Substitutions in a minibinder against a Cleopatravirinae tail fiber protein

The starting design, a 68-residue minibinder, sat with one edge strand paired to a target strand and its helix against a hydrophobic patch. The target was a tail fiber protein from Cleopatravirinae, possibly a single domain of it.

Target sequence: MATDVIKIQANIVSKGDILVYARKKYTIVYTLHFGSTVQLQYDGGYFNFNEGRIVEIVDKRIEMPTIGFPNQIHPVFLPVENNMETLNIQNAIEAQRILLQKLEQMLDLQQLAPTEDGKIAIGNCNIRVDKASIVKAARDEMKVAASKSAELIKKL

Starting binder: SHYSGFDFQFHLRVRKDKQGRKIYDIILEDSRGKKTKVAEMEANPNLSDKENRRDAQMGSAIIARQLQ

Backbone model:
């Protein structure tokens, strides 16, 4: 991979940019924003990133001047020796934030049962909710997220 | 920053219980494709099948919103 990449937040990536990820190039053909998630679509797949996730794209312009630094929303010129190490750390941080968000949503699940028997009244129909099954499904998803986080930490 | 909650999909499954009453099961599918029944609604005999299905779908949406 050429050293002609720039670091930007994922939410700024545009159609036509070439994402550099895991030493491969992906030409972005669509971007979609869902809350704090940005989806970068390429021919054959997509990536979902947190909007503030720092990613690398190919700098299609002639090399930037060595004088003046562009105004950046995030630090593009980090003093770190290896962009891969910084990205790996940021990926691990993102995985931990996802785990925290899932835990916070489990707290919200404590309020899911709107009646004594966990019923939800909709018109003339009552819905019986199995809160334990929902909590278990959420815990299983947290185990998946935790496993992914552990895998990312091993790359550090 | 703000993150999305769980990425679950929800499905309805119609069945009859031992007394012949129509039941709508609300099935949760996780990111790995594992399906779990997480709720059920007994059909209201005073409503049409279309109305009952709509109520079950709305119930599924309420549950999904709590997880998003």
């Amino acid at each position: 991979m050429a050293t002609d990449v720039i670091k930007i937040q994922a939410n700024i990536v545009s159609k036509g940019d070439i994402l550099v990820y895991a030493r491969k190039k992906y030409t972005i053909v669509y971007t979609l924003h869902f809350g704090s998630t940005v989806q970068l679509q390429y021919d054959g797949g997509y990536f979902n990133f947190n909007e503030g996730r720092i990613v690398e794209i190919v700098d299609k312009r002639i090399e930037m001047p060595t004088i003046g630094f562009p105004n950046q929303i995030h630090p593009v010129f980090l003093p770190v020796e290896n962009n891969m190490e910084t990205l790996n750390i940021q990926n691990a941080i993102e995985a931990q934030r996802i785990l925290l968000q899932k835990l916070e949503q489990m707290l919200d699940l404590q309020q899911l049962a709107p009646t004594e028997d966990g019923k939800i009244a909709i018109g003339n129909c009552n819905i019986r909710v199995d809160k334990a099954s929902i909590v278990k499904a959420a815990r299983d998803e947290m185990k998946v997220a935790a496993s992914k986080s552990a895998e990312l930490i091993k790359k550090l | 920053s703000h993150y999305s909650g769980f990425d679950f999909q929800f499905h309805l499954r119609v069945r009859k219980d031992k007394q012949g009453r129509k039941i709508y099961d609300i099935i949760l599918e996780d990111s790995r494709g594992k399906k779990t029944k997480v709720a059920e609604m007994e059909a209201n005999p005073n409503l049409s099948d279309k109305e009952n299905r709509r109520d079950a779908q709305m119930g599924s949406a309420i549950i999904a919103r709590q997880l998003q």

Binder Val38 and Glu40 made the backbone hydrogen bonds, to target Asp130 and Arg128. On the binder's helix, Ile62, Ile63 and Leu67 met target Ile120, Ile122, Val129, Leu109 and Ile134, while Phe6 and Phe8 reached from a loop to the target helix bearing Ala137 and Glu141. All structures and outcomes here were computed, and no affinity was measured. Each trial made two substitutions in the working design, the best found up to that point.

1. M58K and R65Q changed the binder's helix, where Met58 grazed target Ile122 and Arg65 had no steady contact. Predicted binding improved, and this became the working design. The pose shifted and Lys58 packed on Ile122, presumably through its aliphatic stem, while Gln65 stayed free. The contacts offered little further explanation.

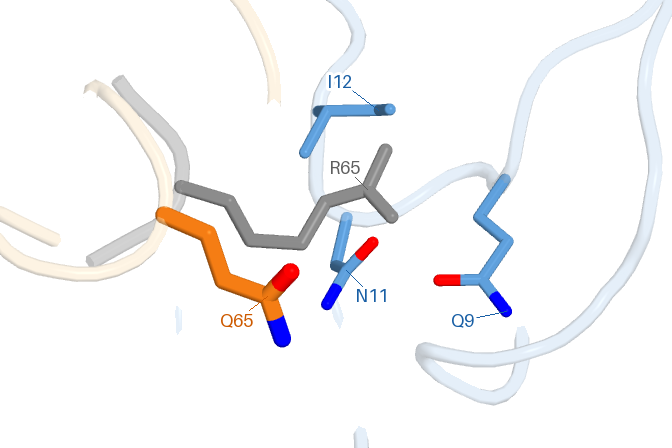
R65Q near target Gln9, Asn11 and Ile12, with the old binder laid onto the new pose, the old side chain gray, the new one orange and target residues blue. The close-ups each come from a single predicted structure, whose polar contacts are dashed; some don't hold up in repeat predictions, and the text doesn't count them.

2. F8I and L47I replaced a ring lying on target Ala137 and Glu141 and a loop leucine that brushed target Cys125. The variant scored below the working design and was dropped. In a shifted pose Ile47 reached target Asn124, but Ile8 lost Ala137, and neighboring Phe6 left target Ala138 and Glu141. A branched side chain may cover this helix less well than a flat ring.

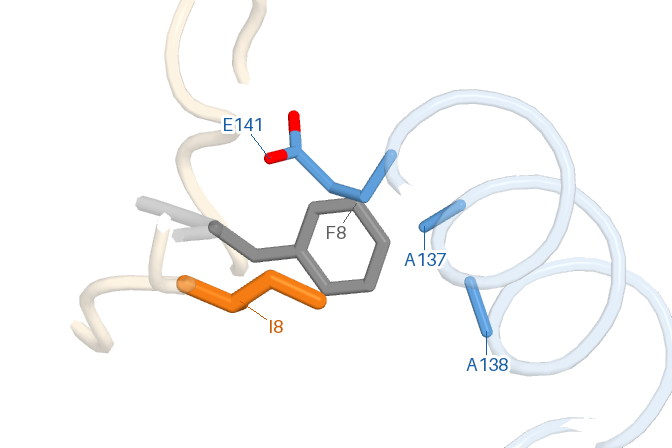
F8I beside target Ala137, Ala138 and Glu141.

3. Y3F and F10Q altered a loop and the first strand, where neither old residue touched the target steadily. Predicted binding improved greatly, and both were carried forward. Phe3 only skimmed target Gln101, but Gln10 paired its backbone with target Tyr46, packed on it and hydrogen-bonded to target Asn48. Binder Gln9, Arg54 and Gln57 also gained target Tyr26, Leu32 and Phe34, respectively. Engaging this additional sheet surface probably drove the gain, though neither substitution was tested alone.

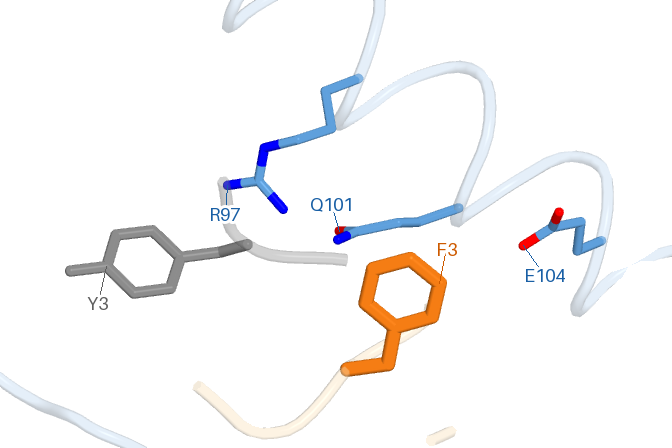
Y3F near target Arg97, Gln101 and Glu104, with the old binder laid onto the new pose.

4. S31D and E40K changed a loop serine hydrogen-bonded to target Glu141 and a strand glutamate paired by its backbone with target Arg128. Predicted binding was reduced, so neither was kept. Asp31 lost the hydrogen bonds and brought a negative charge close to Glu141, a likely penalty. Lys40 preserved the pairing and packed on Arg128, although that too put like charges together.

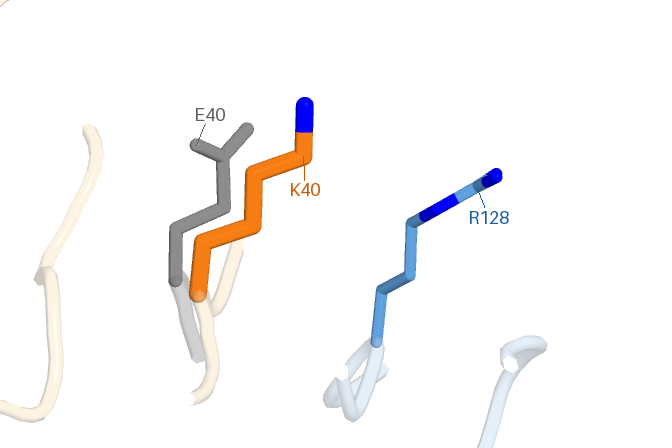
E40K beside target Arg128.

5. N44D and I62V involved a loop asparagine at the fringe of target Asn124 and Cys125, and a helix residue resting on target Ile120 and Ile122. Predicted binding was essentially unchanged, and the working design stayed. Asp44 remained peripheral, and Val62 held only Ile120, suggesting that this patch could spare a methyl group.

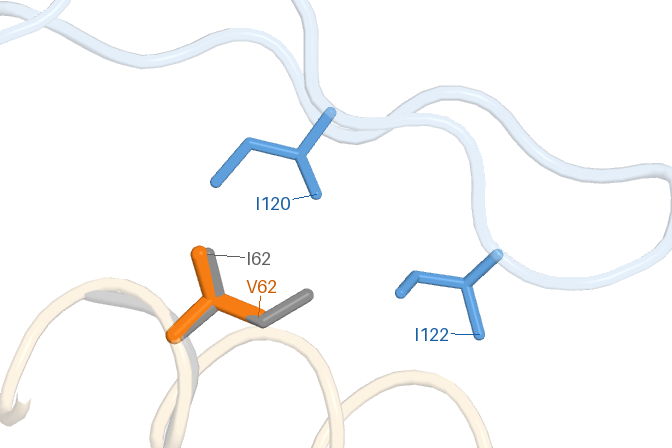
I62V with target Ile120 and Ile122.

6. S31N and R54G replaced the serine bonded to target Glu141 and a helix arginine lying across target Leu32 and Phe34. The variant scored far below the working design. No reliable pose emerged, so the cause was uncertain. Glycine would remove the arginine's packing and could loosen the helix, while asparagine might fit poorly in the serine's place.

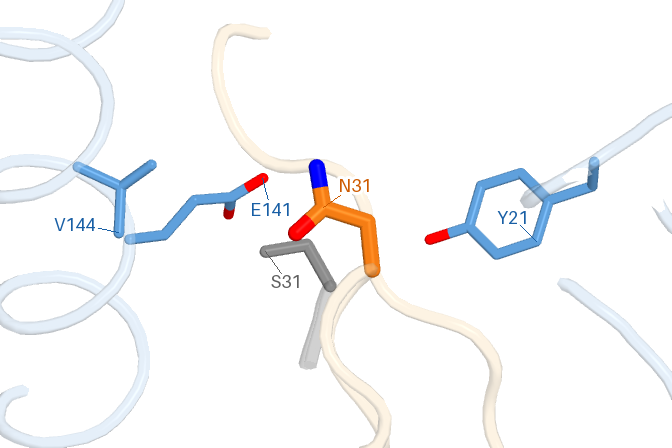
S31N with target Tyr21, Glu141 and Val144.

7. F6W and L67H changed two hydrophobic residues: Phe6 lay between target helices, against Lys102, Gln105, Met106, Ala138, Glu141 and Met142, and Leu67 covered target Leu109 and Ile134. Predicted binding was sharply reduced, and the pair was discarded. Trp6 moved onto the leucine's former partners, and His67 made no steady contact. The indole may have been too large for the original site, or histidine too polar for its patch.

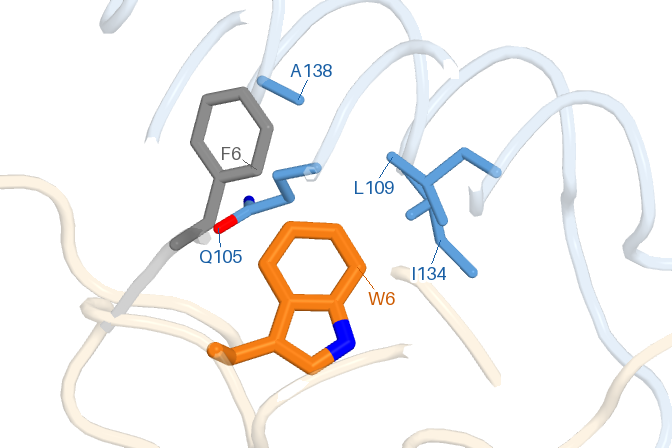
F6W among target Gln105, Leu109, Ile134 and Ala138, with the old binder laid onto the new pose.

8. Q10Y and Q68V removed the glutamine engaging target Tyr46 and Asn48, and the terminal glutamine bonded to the backbone of target Asn48 and Asn50. The variant scored about level with the working design and was not adopted. Tyr10 kept the backbone pairing and packed on Tyr46 and Asn48, while Val68 just brushed target Gln105. The pairing therefore seemed more important than either glutamine's amide.

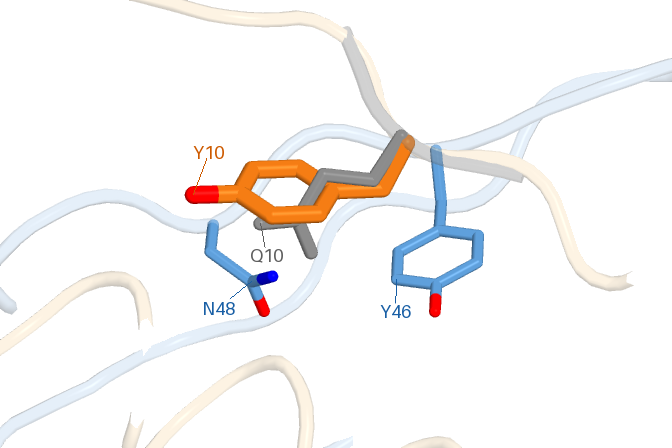
Q10Y against target Tyr46 and Asn48.

9. M41S and L67N put small polar groups in place of a strand methionine on target Cys125 and Ile127 and the leucine on target Leu109 and Ile134. Predicted binding was severely reduced, and the working design stood. The complex could not be modelled with confidence. Stripping hydrophobic cover from two patches at once was a plausible cause.

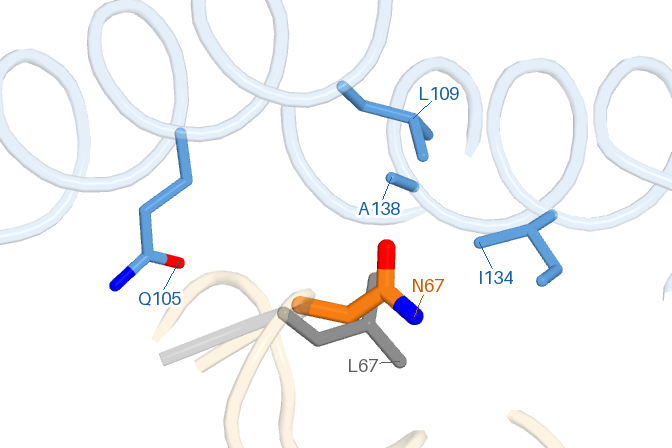
L67N with target Gln105, Leu109, Ile134 and Ala138.

10. S1A and I63F changed the first residue, marginally touching target Ile54, and a helix isoleucine packed on target Val129. This pair scored far below the working design and was set aside. Ala1 had no steady partner. Phe63 reached both Val129 and target Ile134, but the pose shifted, and binder Phe6 and Asp7 lost target Met142 and Tyr21, respectively. The added bulk may have displaced the binder.

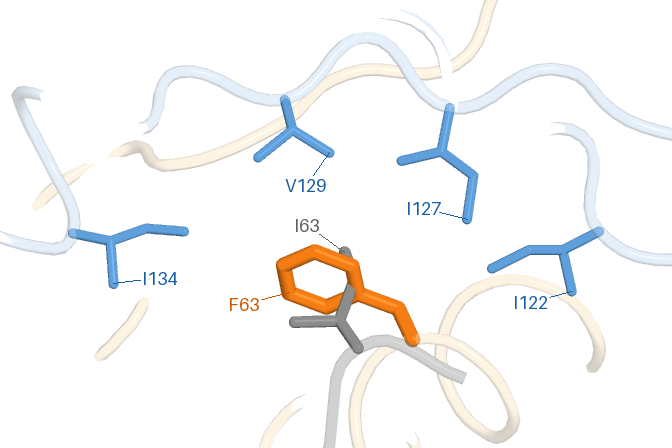
I63F among target Ile122, Ile127, Val129 and Ile134, with the old binder laid onto the new pose.

11. F8I and G59N altered the ring on target Ala137 and Glu141 and a helix glycine lying just off target Ile120, Ile122 and Ile127. Predicted binding was greatly reduced, and neither was retained. There was no dependable pose to inspect. F8I had done less harm with its partner in trial 2, which hinted that asparagine crowded the hydrophobic space over the glycine.

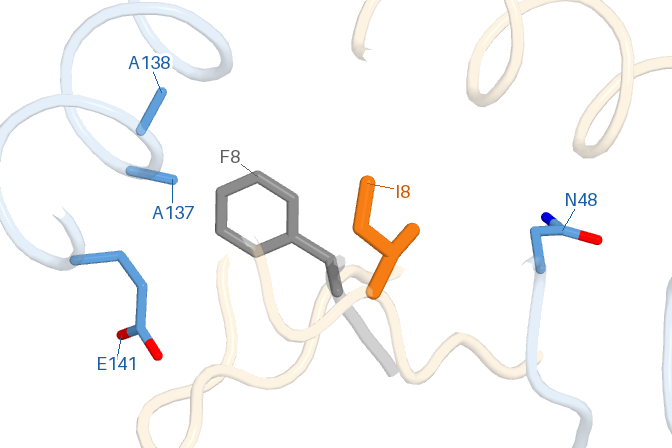
F8I with target Asn48, Ala137, Ala138 and Glu141.

12. Q9I and D55N changed a strand glutamine that hydrogen-bonded to target Tyr26 and Tyr42 and packed on Tyr26 and Phe47, along with a helix aspartate on target Ile122. The variant scored above the working design and replaced it. Ile9 packed on all those rings, Asn55 added target Cys125, and binder Asn44 bonded to the backbone of target Asn124. An aliphatic group among aromatics and a neutral amide beside a hydrophobic patch could each have helped.

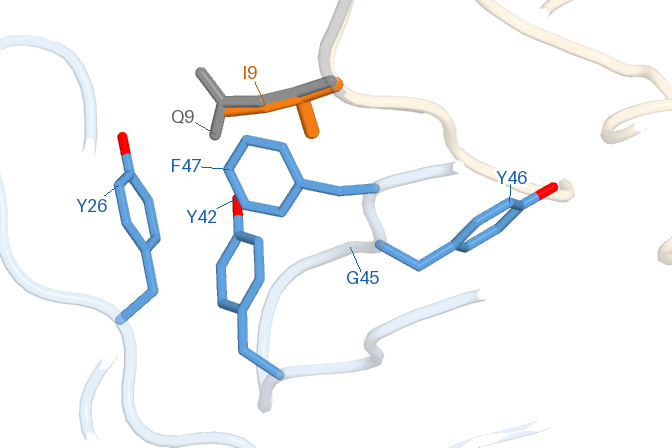
Q9I among target Tyr26, Tyr42 and Phe47.

13. I9P and K50E replaced the isoleucine on target Tyr26, Tyr42 and Phe47 and a helix lysine with no steady contact. Predicted binding was much reduced, so both were rejected. Pro9 touched target Tyr21 and Phe47, Glu50 stayed free, and binder Phe6 left target Lys102 and Gln105. Rearrangement of the loop before the proline may have been costly, though an effect of the charge reversal could not be excluded.

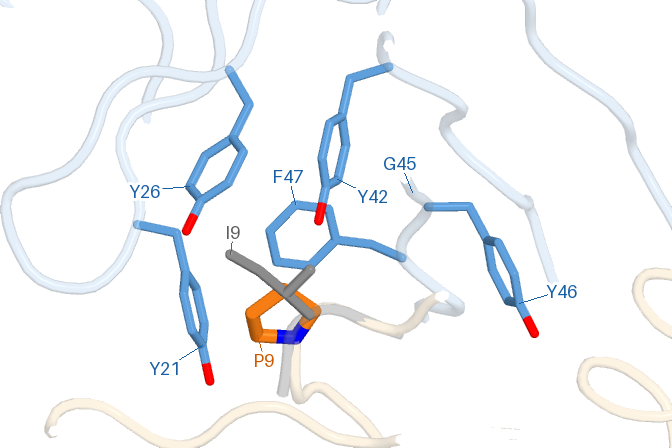
I9P with target Tyr21, Tyr26, Tyr42 and Phe47.

14. F3P and I9P placed prolines at a loop position that skimmed target Gln101 and at the strand position among the target's rings. The variant scored below the working design and was not kept. Pro3 made only glancing contacts. Pro9 again met target Tyr21 and Phe47, and binder Phe6 again left target Lys102 and Gln105, suggesting the same unfavorable loop movement.

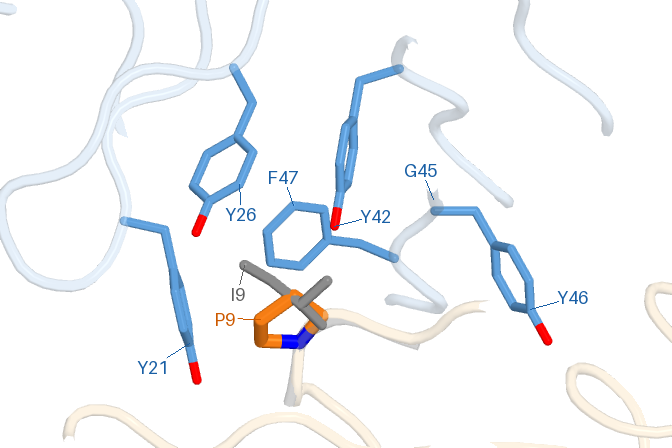
I9P near target Tyr21, Tyr26, Tyr42 and Phe47.

15. Q57S and L67F changed helix residues that packed on target Phe34 and on target Leu109 and Ile134, respectively. Predicted binding was heavily reduced, leaving the working design in place. Ser57 traded Phe34 for a hydrogen bond to target Gln39. Phe67 kept the leucine's partners, yet binder Ile9 lost target Tyr26 and Tyr42. Either the shorter serine or the bulkier ring could have unseated the binder from the sheet.

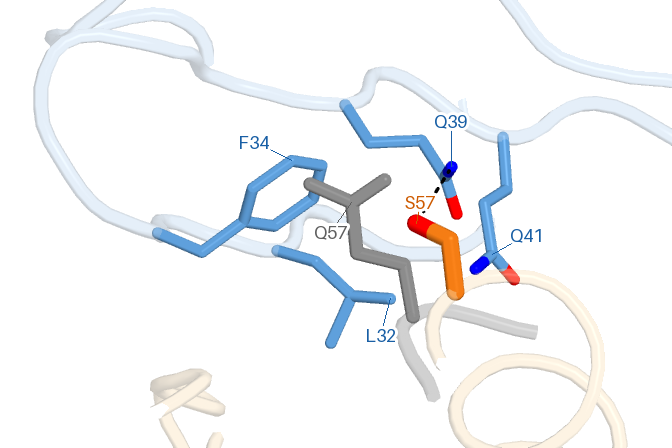
Q57S with target Leu32, Phe34, Gln39 and Gln41.

16. I9P and A64S altered the isoleucine on the target's aromatic cluster and a helix alanine against target Asn48. Predicted binding was about unchanged, and the working design was retained. Pro9 held only target Phe47, but Ser64 hydrogen-bonded to Asn48, and binder Phe6 gained target Met106 and Leu109. Proline was thus tolerable here, perhaps because Phe6 stayed seated or the serine compensated.

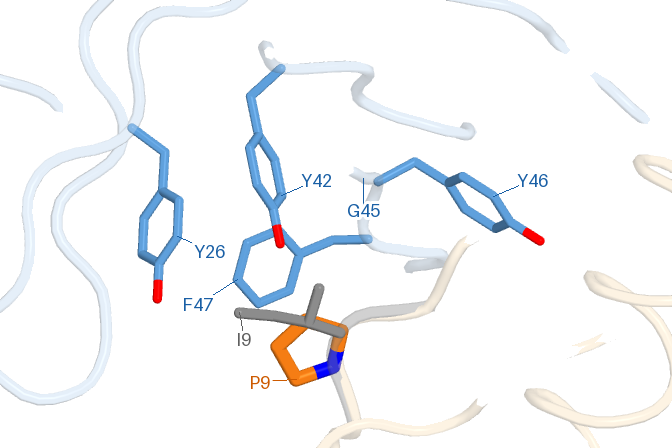
I9P beside target Tyr26, Tyr42 and Phe47.

The best design came from trial 12. It carried Y3F, Q9I, F10Q, D55N, M58K and R65Q, and scored far above the start, with a confidently predicted interface.

Final binder: SHFSGFDFIQHLRVRKDKQGRKIYDIILEDSRGKKTKVAEMEANPNLSDKENRRNAQKGSAIIAQQLQ

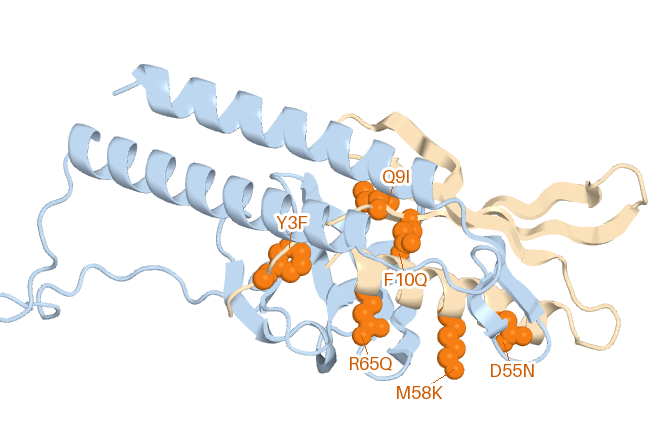
The final complex, with the target pale blue, the binder pale orange and side chains that differ from the start as orange spheres.

For this target, the predictions favored backbone pairing on two fronts: binder residues 38 and 40 with target Asp130 and Arg128, and binder residue 10, as glutamine or tyrosine, with target Tyr46. They favored binder phenylalanines at 6 and 8 against the target helices, isoleucine at 9 among the target's aromatic rings, and serine at 31 beside target Glu141. Along the target's hydrophobic patch they preferred binder Met41, Ile63 and Leu67, a neutral Asn55, glycine at 59, and isoleucine or valine at 62. Long side chains at binder positions 54, 57 and 58 covered target Phe34.

With every substitution made in a pair, the cautions remain inferences. The predictions argued against like charges facing target Glu141 or Arg128, extra bulk at binder positions 6, 59, 63 and 67, polar residues at 41 and 67, and changes that pulled binder Phe6 from its site between the helices.